# Tracing mutations in a nanobody designed against a phasin domain

The target was a phasin domain-containing protein from Alphaproteobacteria: MIDDIENMPNGDVAVQRNLRRSFSGLRDILTRLPEDRMMEAELVAEQSKAFLETASQSRVNQTMIRSASAGLRQAAERLDDVAPRVLELCRQITDQVE

The starting nanobody, numbered sequentially along its chain: QVQLVESGGGLVQAGGSLRLSCAASGRDFRDFDMGWFRQAQGKEREFVATIEAFDGGTYYTNSVKGRFTISRDDATNTVYLQMNSLKPEDTAIYYCAAIDILDIPDVEDPDSYQYWGQGTQVTVSS

A model of the two together, with the target as the first chain:
């Protein structure tokens, strides 16, 4: 997942570094959530992967990016009660690409 | 709030080594990237090194690459700066700094960093 950042259409080194930093933080928070929230955590991880795969496509358009962003943010909102930093990181991630 | 306290500074001869420590308290250390800056007399505060939370990405100013090593110990909430092959131009007050992972940094810009220590003096004699 994180290695795919180098394949994104935007080759700016600063953007790639910041995305890698944001995804690393997201992974750490998700792996430390209570066991009874792991289904929601897995959904965020799946949507993060889908977002990054979409953003890495050579023929991506803005509609595709916005759809993937919405999916990721919606998944993150399900965890807002126990881990509000998840949604904040997902917003940080999607804002860097949109 | 986060409190940062540096230690390990002192007087050392050129070619020598020092290890600086910075103890953090107040919040979970894993919430932060940690950095070292330095300020020589009459000069602006300048970037030395940064270490990211998670996966430990590190960045150094060119003049210290190969001589200085930043590291972190999340179990003790401490960041370190190992300084080898010290030169008189390394003489400065060294500051520990932190930035929340929720903020997008310019890692070399001191204005990106939210929390600062009081500094520790490093003096390298000829």
């Amino acid at each position: 997942m994180i290695d795919d950042i180098e394949n994104m259409p935007n080759g700016d080194v600063a953007v790639q570094r910041n995305l890698r930093r944001s995804f690393s933080g997201l992974r750490d928070i998700l792996t430390r959530l209570p066991e009874d929230r792991m289904m929601e955590a897995e959904l965020v991880a799946e949507q993060s992967k889908a977002f990054l795969e979409t953003a890495s496509q050579s023929r991506v358009n803005q509609t595709m990016i916005r759809s993937a962003s919405a999916g990721l943010r919606q998944a993150a909102e399900r965890l807002d009660d126990v881990a509000p930093r998840v949604l904040e990181l997902c917003r940080q991630i999607t804002d860097q690409v949109e | 709030q986060v409190q940062l306290v540096e230690s390990g500074g002192g007087l050392v001869q050129a070619g020598g080594s020092l290890r600086l420590s910075c103890a953090a308290s107040g919040r979970d250390f894993r919430d932060f990237d940690m950095g070292w800056f330095r300020q020589a007399q009459g000069k602006e505060r300048e970037f030395v090194a940064t270490i990211e939370a998670f996966d430990g990405g590190t960045y150094y100013t060119n003049s210290v690459k190969g001589r200085f090593t930043i590291s972190r110990d999340d179990a003790t909430n401490t960041v370190y700066l190992q300084m080898n092959s010290l030169k008189p131009e390394d003489t400065a007050i060294y500051y520990c700094a932190a930035i929340d992972i929720l903020d997008i940094p310019d890692v070399e810009d001191p204005d990106s960093y939210q929390y600062w220590g009081q500094g520790t003096q490093v003096t390298v004699s000829s």

Every structure and outcome below was computed, and none was checked by experiment.

## Variant 1: I104→P

With I104→P in CDR3, binding was predicted to go down. The isoleucine had rested against the target's N18 and Q92, whereas the proline variant could not be placed reliably. Proline restricts the backbone and removes its amide hydrogen, which may have distorted the loop. The starting sequence remained the working design.

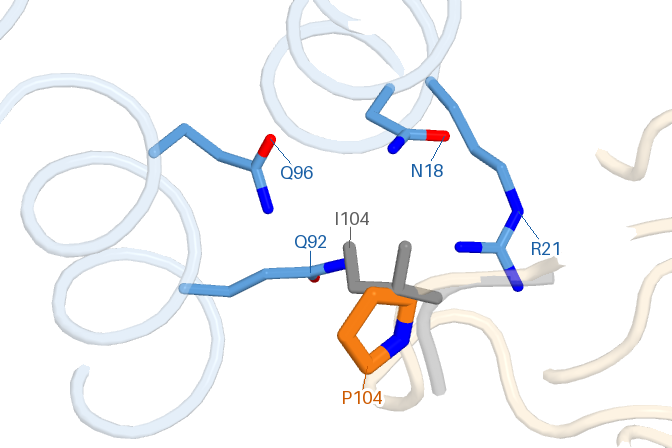
I104→P near target N18, R21, Q92 and Q96, with the old side chain gray, the new one orange and target residues blue. Here and below, any dashes link polar atoms that lie close in one sampled model; the discussion ignores those that don't recur across predictions.

## Variant 2: D100→Y, I101→Y

Set against the working design, the D100→Y, I101→Y variant showed inferior predicted binding. Both CDR3 residues had formed backbone hydrogen bonds with the target's R21, while D100 also made a salt bridge to R85 and I101 bonded to Q92. No dependable pose emerged with the tyrosines. Lost charge or added bulk could have been responsible, and neither mutation was kept.

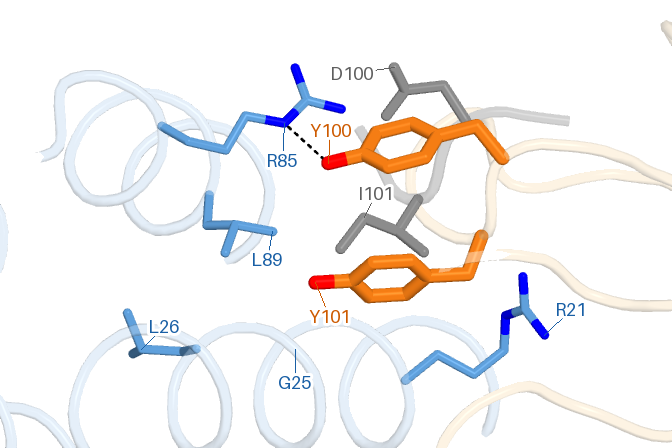
D100→Y and I101→Y beside target R21, G25, L26, R85 and L89.

## Variant 3: G57→I, P105→S

Here G57→I and P105→S raised predicted binding. In CDR2, the isoleucine lay against the target's R20, where glycine had made no lasting contact. In CDR3, proline had leaned on the target's R21, whereas serine hydrogen-bonded to it and made a backbone bond with R17. These gains apparently outweighed losing the binder's D33 packing and I101 backbone bond at R21. Both mutations entered the working design, their separate contributions unknown.

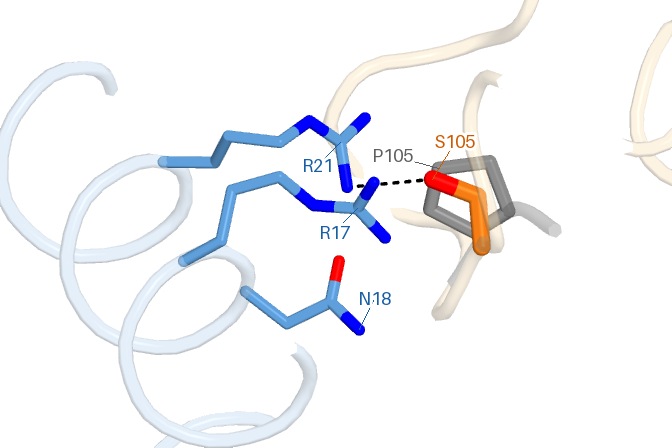
P105→S beside target R17, N18 and R21.

## Variant 4: I101→W

The target was predicted to associate with the I101→W variant about as readily as with the working design. Isoleucine had only grazed the target, while tryptophan hydrogen-bonded to its R21 and pressed against R21, G25, R85 and L89. The binder's E52 and E55 precursor, D55, gained salt bridges, but Y59 lost its packing on the target's R17, and D100 and D103 lost backbone bonds to R21. The changes seemed to cancel, and isoleucine stayed.

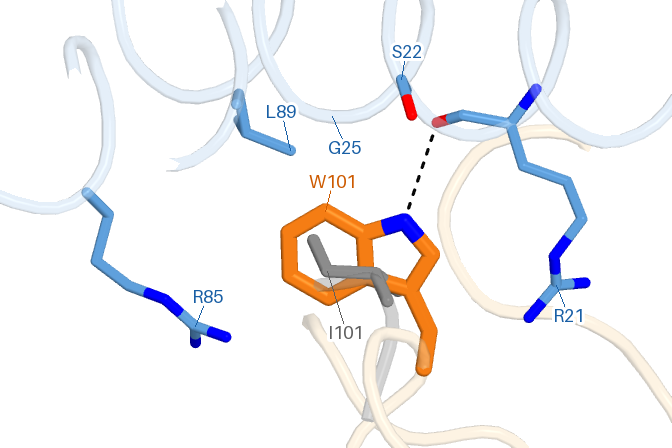
I101→W among target R21, S22, G25, R85 and L89.

## Variant 5: D28→E, D31→F, D103→Y

When the binder carried D28→E, D31→F and D103→Y, it came out far ahead of the working design in predicted binding. In CDR1, F31 gave up the aspartate's salt bridge to the target's R85 but lay against both R85 and I29. The longer E28 bridged to R85 instead, where the binder's D28 had made no consistent contact. In CDR3, Y103 preserved the backbone bond to the target's R21.

Among other shifts, the binder's E52 and D55 gained salt bridges to R17 and R20, respectively. Adding nonpolar contact while keeping R85 paired plausibly helped, though no mutation was tested alone. All three were carried forward.

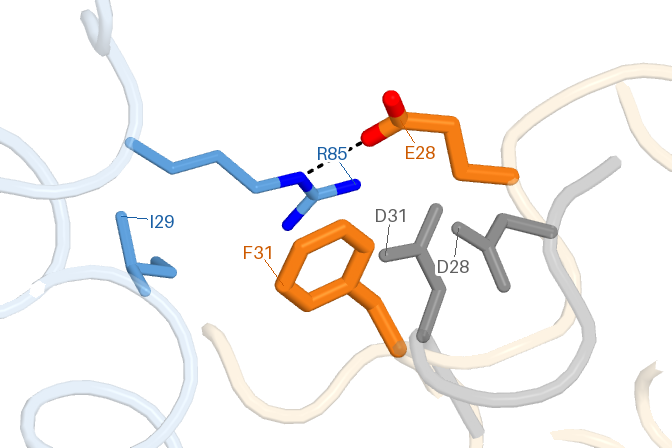
Binder mutations D28→E and D31→F beside target I29 and R85.

## Variant 6: D100→E, D106→N, V107→T

With D100→E, D106→N and V107→T in CDR3, binding was expected to fall. E100 kept the salt bridge to the target's R85 but lost the backbone bond to R21. N106 lost a faint contact with the target's R17, while T107 gained a hydrogen bond to it. The binder's D33 and I101 also stopped packing against R21, suggesting a less snug fit. The variant was dropped.

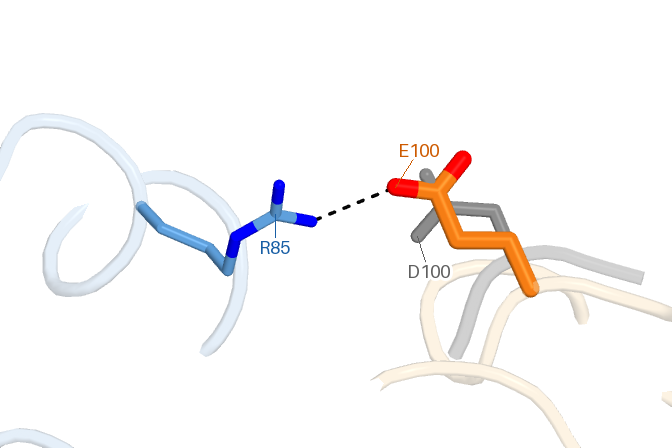
D100→E beside target R85.

## Variant 7: F31→Y, I57→L, D100→Q

Compared with the working design, the F31→Y, I57→L, D100→Q variant was far inferior in modelled binding. Y31 preserved the packing against the target's I29 and R85, and L57 lost only a marginal contact with R20. Neutral Q100 surrendered both the R85 salt bridge and the R21 backbone bond. That made it the likeliest cause, though it was not isolated. None was retained.

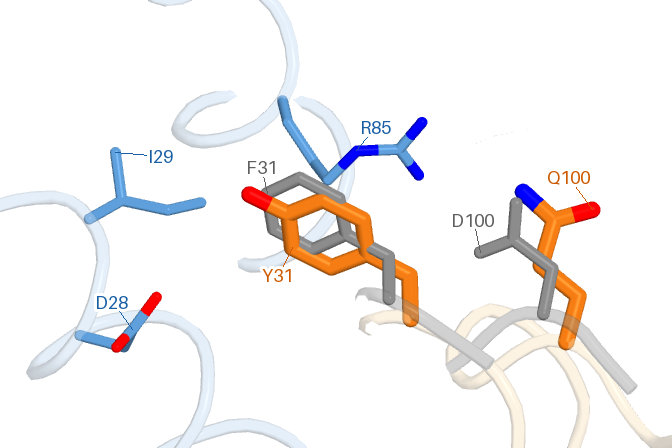
F31→Y and D100→Q near target D28, I29 and R85.

## Variant 8: D100→H, I101→V

Here D100→H and I101→V sharply lowered predicted binding. H100 kept the backbone bond to the target's R21 but, lacking a negative charge, made no salt bridge to R85. The smaller V101 touched R21 but lost the contacts with L89 and Q92. The binder's D55 also lost its bridge to R20. The working design stood.

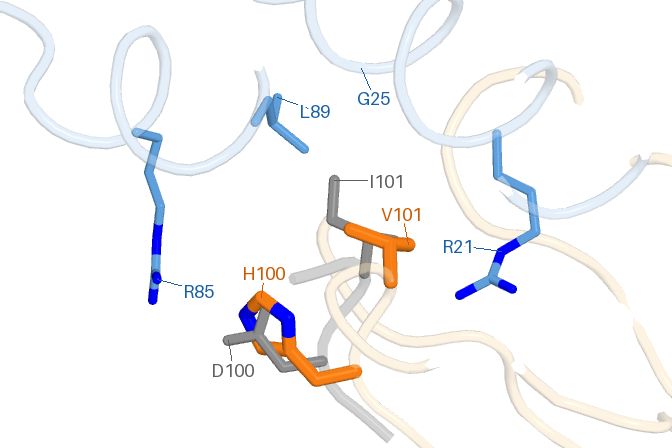
D100→H and I101→V near target R21, G25, R85 and L89.

## Variant 9: D33→Y

The D33→Y variant was predicted to associate with the target far less readily than the working design did. This CDR1 aspartate had nestled against the target's R21 and formed a salt bridge with it. With a bulky, neutral tyrosine, no convincing complex was found, suggesting that the site needed a small or acidic residue. Aspartate was kept.

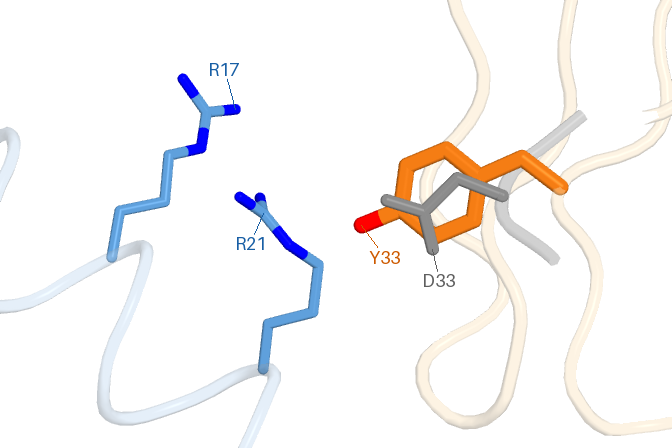
D33→Y beside target R17 and R21.

## Variant 10: S105→N

When S105→N was tested, it came out level with the working design in predicted binding. Asparagine reproduced serine's hydrogen bond to the target's R17 and its backbone bonds with R17 and N18. Either small polar side chain seemed adequate, and serine stayed.

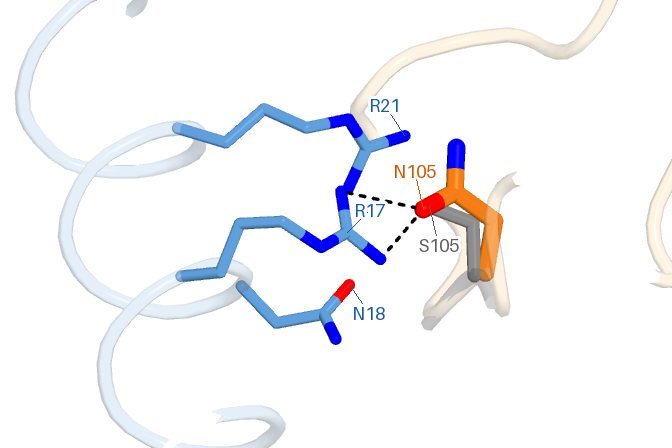
S105→N beside target R17, N18 and R21.

## Variant 11: I101→D

With I101→D, computed binding stayed about flat. Aspartate abandoned the packing against the target's R21 and L89, kept the backbone bond to Q92 and formed a salt bridge with R85. Meanwhile the binder's E28 lost its own bridge to R85, so the arginine seemed merely to have changed partners. The mutation was not adopted.

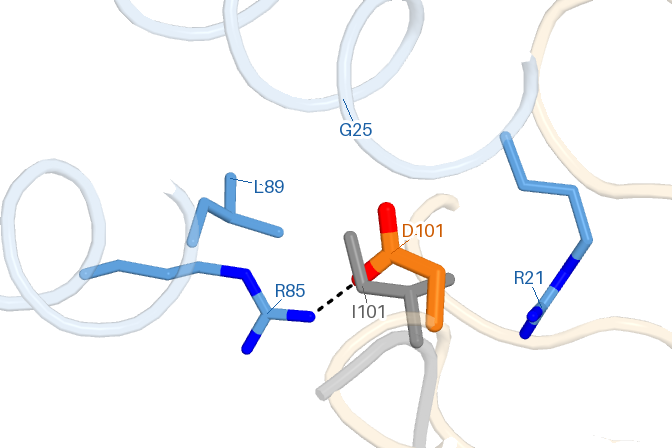
I101→D near target R21, G25, R85 and L89.

## Variant 12: I101→V

Set against the working design, the I101→V variant was essentially indistinguishable in predicted binding. Valine no longer reached the target's L89, but it still touched R21 and made backbone bonds with R21 and Q92. Because this mutation was tolerated alone, the large loss in variant 8 pointed to D100→H, by itself or in that pairing. Isoleucine remained.

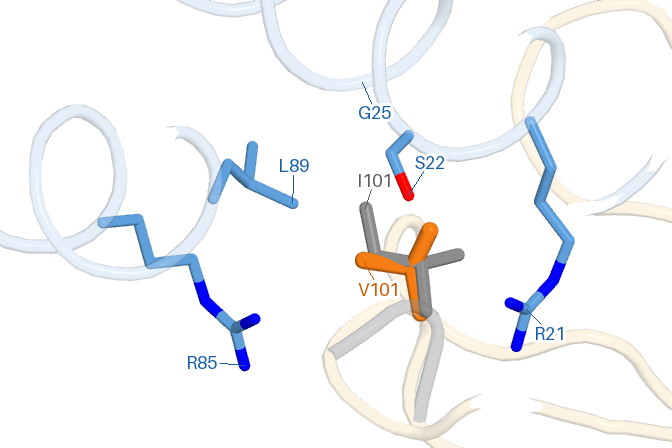
I101→V near target R21, S22, G25, R85 and L89.

## Variant 13: E52→D, D100→E

Here E52→D and D100→E greatly lowered predicted binding. E52, in CDR2, had bridged the target's R17 and R20, while D100 had engaged R21 and R85. Although both charges were preserved, the variant had no reliable pose. D100→E had still allowed one in variant 6, so the shorter reach of D52 was a reasonable suspect. Both were discarded.

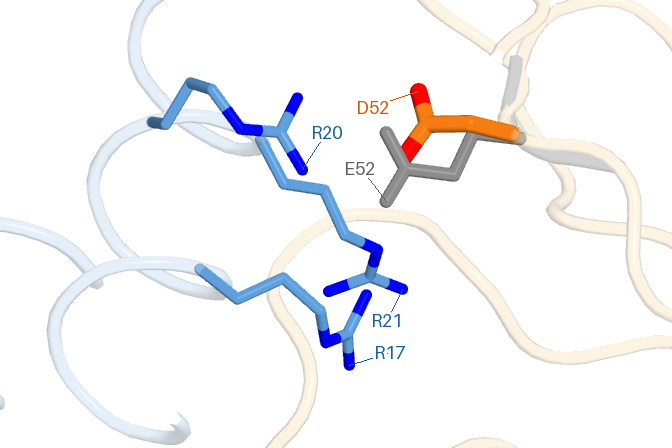
E52→D near target R17, R20 and R21, with the variant overlaid on the earlier design's pose.

## Variant 14: I57→Y, D100→N, Y103→F

The target was predicted to associate with the I57→Y, D100→N, Y103→F variant less readily than with the working design. Y57 made fuller contact with the target's R20, but the binder's D55 lost its salt bridge there. F103 and N100 both kept their backbone bonds to R21. Asparagine resembles aspartate without the charge, and its missing bridge to R85 may have contributed to the decline. Nothing was carried forward.

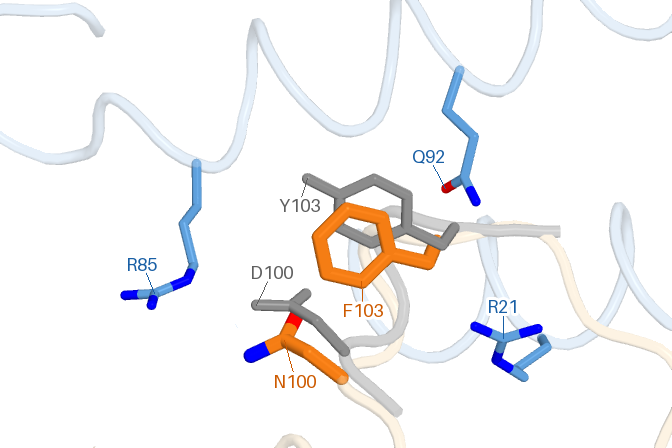
D100→N and Y103→F near target R21, R85 and Q92.

## Variant 15: R30→D

When R30→D was tested in CDR1, it fell behind the working design in predicted binding. The arginine had lain against the target's R32, despite their shared charge, and formed a salt bridge with the target's D28. Aspartate bridged to R32 instead. However, the binder's E52 and D55 lost bridges to R17 and R20, and D100 lost its backbone bond to R21. Relieving a local repulsion apparently unsettled the wider interface, so arginine stayed.

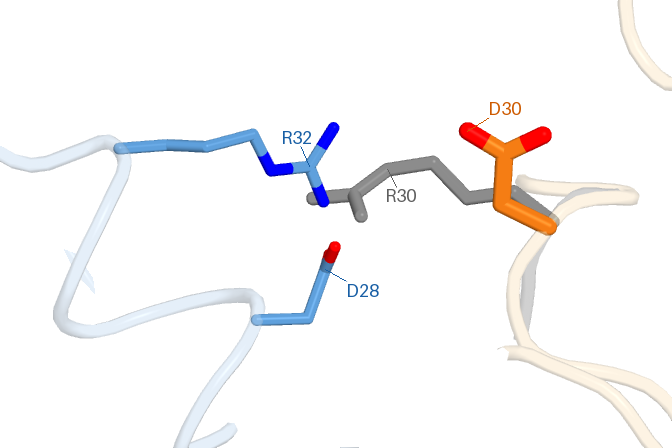
R30→D beside target D28 and R32.

## Variant 16: D33→H

With D33→H, binding was predicted to drop steeply. Histidine could not be expected to replace the aspartate's salt bridge to the target's R21, and no trustworthy pose emerged. As with tyrosine, the mutation both removed a charge and introduced a ring, so either could have mattered. The working design was unchanged.

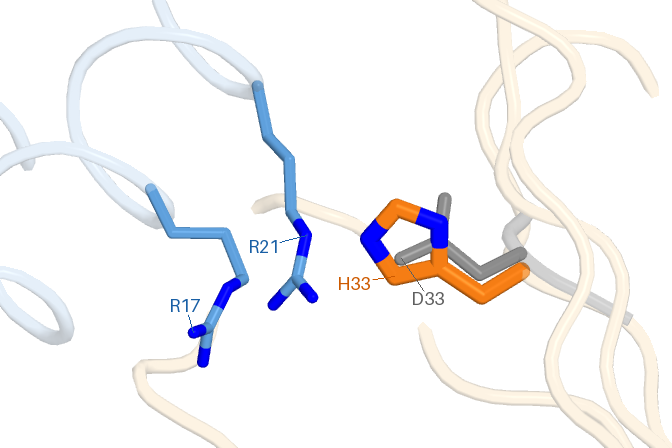
D33→H beside target R17 and R21.

## Variant 17: Y59→F, L102→F, Y103→L

Compared with the working design, the Y59→F, L102→F, Y103→L variant had inferior computed binding. In CDR2, F59 still rested against the target's R17 but, without a hydroxyl, lost the hydrogen bond to R20. L103 kept the backbone bond to R21. F102 added the target's R85 to leucine's contacts with E88 and L89, while the binder's F31 and D100 lost their hold on R85. The larger ring may have displaced them, though it was not tested alone. All three were set aside.

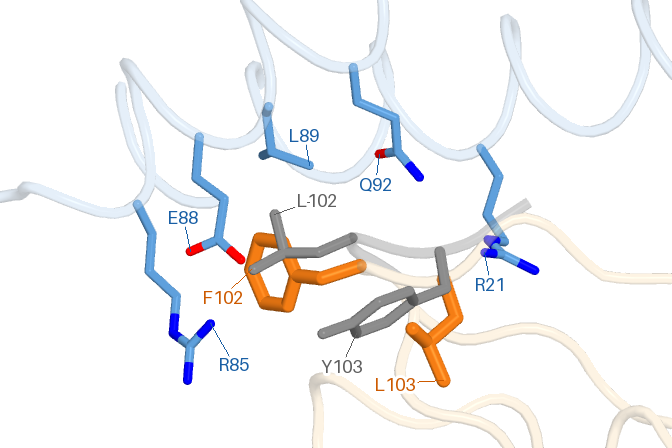
L102→F and Y103→L near target R21, R85, E88, L89 and Q92.

## Variant 18: E52→D, I101→D, L102→Y

Here E52→D, I101→D and L102→Y lowered predicted binding by a wide margin. The original residues had bridged the target's R17 and R20 and covered R21, E88 and L89, but the variant could not be positioned with confidence. Since I101→D had been tolerated alone, suspicion fell on the shortened acid at 52, the ring at 102 or the combination. None was kept.

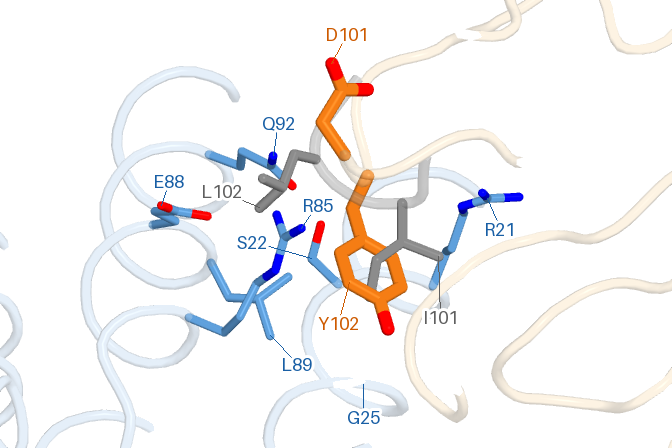
I101→D and L102→Y near target R21, S22, G25, R85, E88, L89 and Q92.

## Variant 19: D55→E

The D55→E variant was predicted to associate with the target more readily than the working design did. In CDR2, glutamate kept the salt bridge to the target's R20 and the hydrogen bond to S24, and its extra length probably allowed the new bridge to the target's R27. The binder's D33 and Y59 gained polar contacts with R17, although D33's packing and D100's backbone bond at R21 were lost. The mutation was adopted.

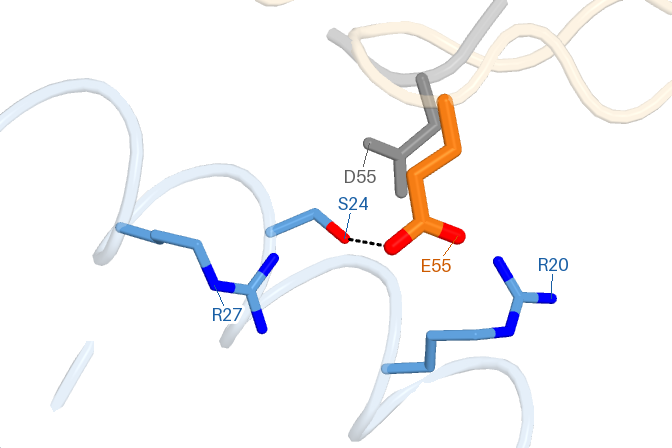
D55→E beside target R20, S24 and R27.

## The resulting design

Variant 19 was the best overall, combining D28→E, D31→F, D55→E, G57→I, D103→Y and P105→S. Its modelled interface was confident, and its predicted binding far exceeded the starting nanobody's.

Final sequence: QVQLVESGGGLVQAGGSLRLSCAASGREFRFFDMGWFRQAQGKEREFVATIEAFEGITYYTNSVKGRFTISRDDATNTVYLQMNSLKPEDTAIYYCAAIDILYISDVEDPDSYQYWGQGTQVTVSS

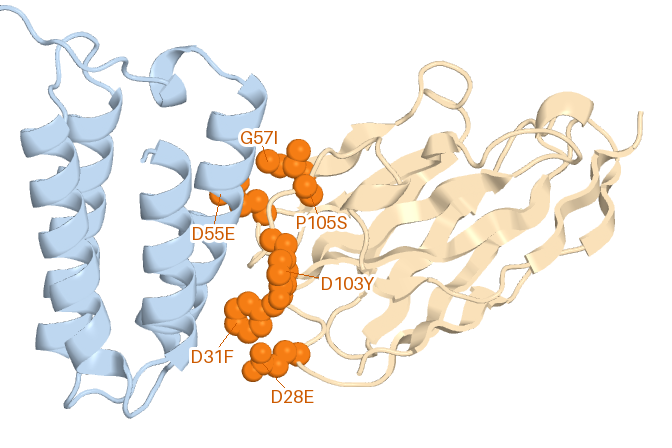
The final complex, with the target pale blue, the binder pale orange and side chains that differ from the start as orange spheres.

## What this target wants from a binder

The predictions favored acids of suitable length facing the target's helical, arginine-rich surface. On the binder, D33 paired with target R17 and R21, E52 with R17 and R20, E55 with R20 and R27, and both E28 and D100 with R85. Every variant replacing D33, E52 or D100 fared worse, though only D33 was changed alone.

Nonpolar contacts accompanied these charges. The binder's F31 lay against target I29 and R85, F54 against S24, G25 and D28, L102 against E88 and L89, and I104 against N18 and Q96. Position 105 suited serine or asparagine, and Y59 offered a hydroxyl to the target's R17. Position 101 accepted quite different side chains without gain, while position 103 bonded through its backbone.

The predictions argued against rings at binder position 33, proline at 104 and, less conclusively, shortening E52, replacing D100 or putting an aromatic residue at 102. They also favored keeping the binder's R30 over an aspartate: even on this positively charged surface, a new salt bridge could come at the expense of existing ones.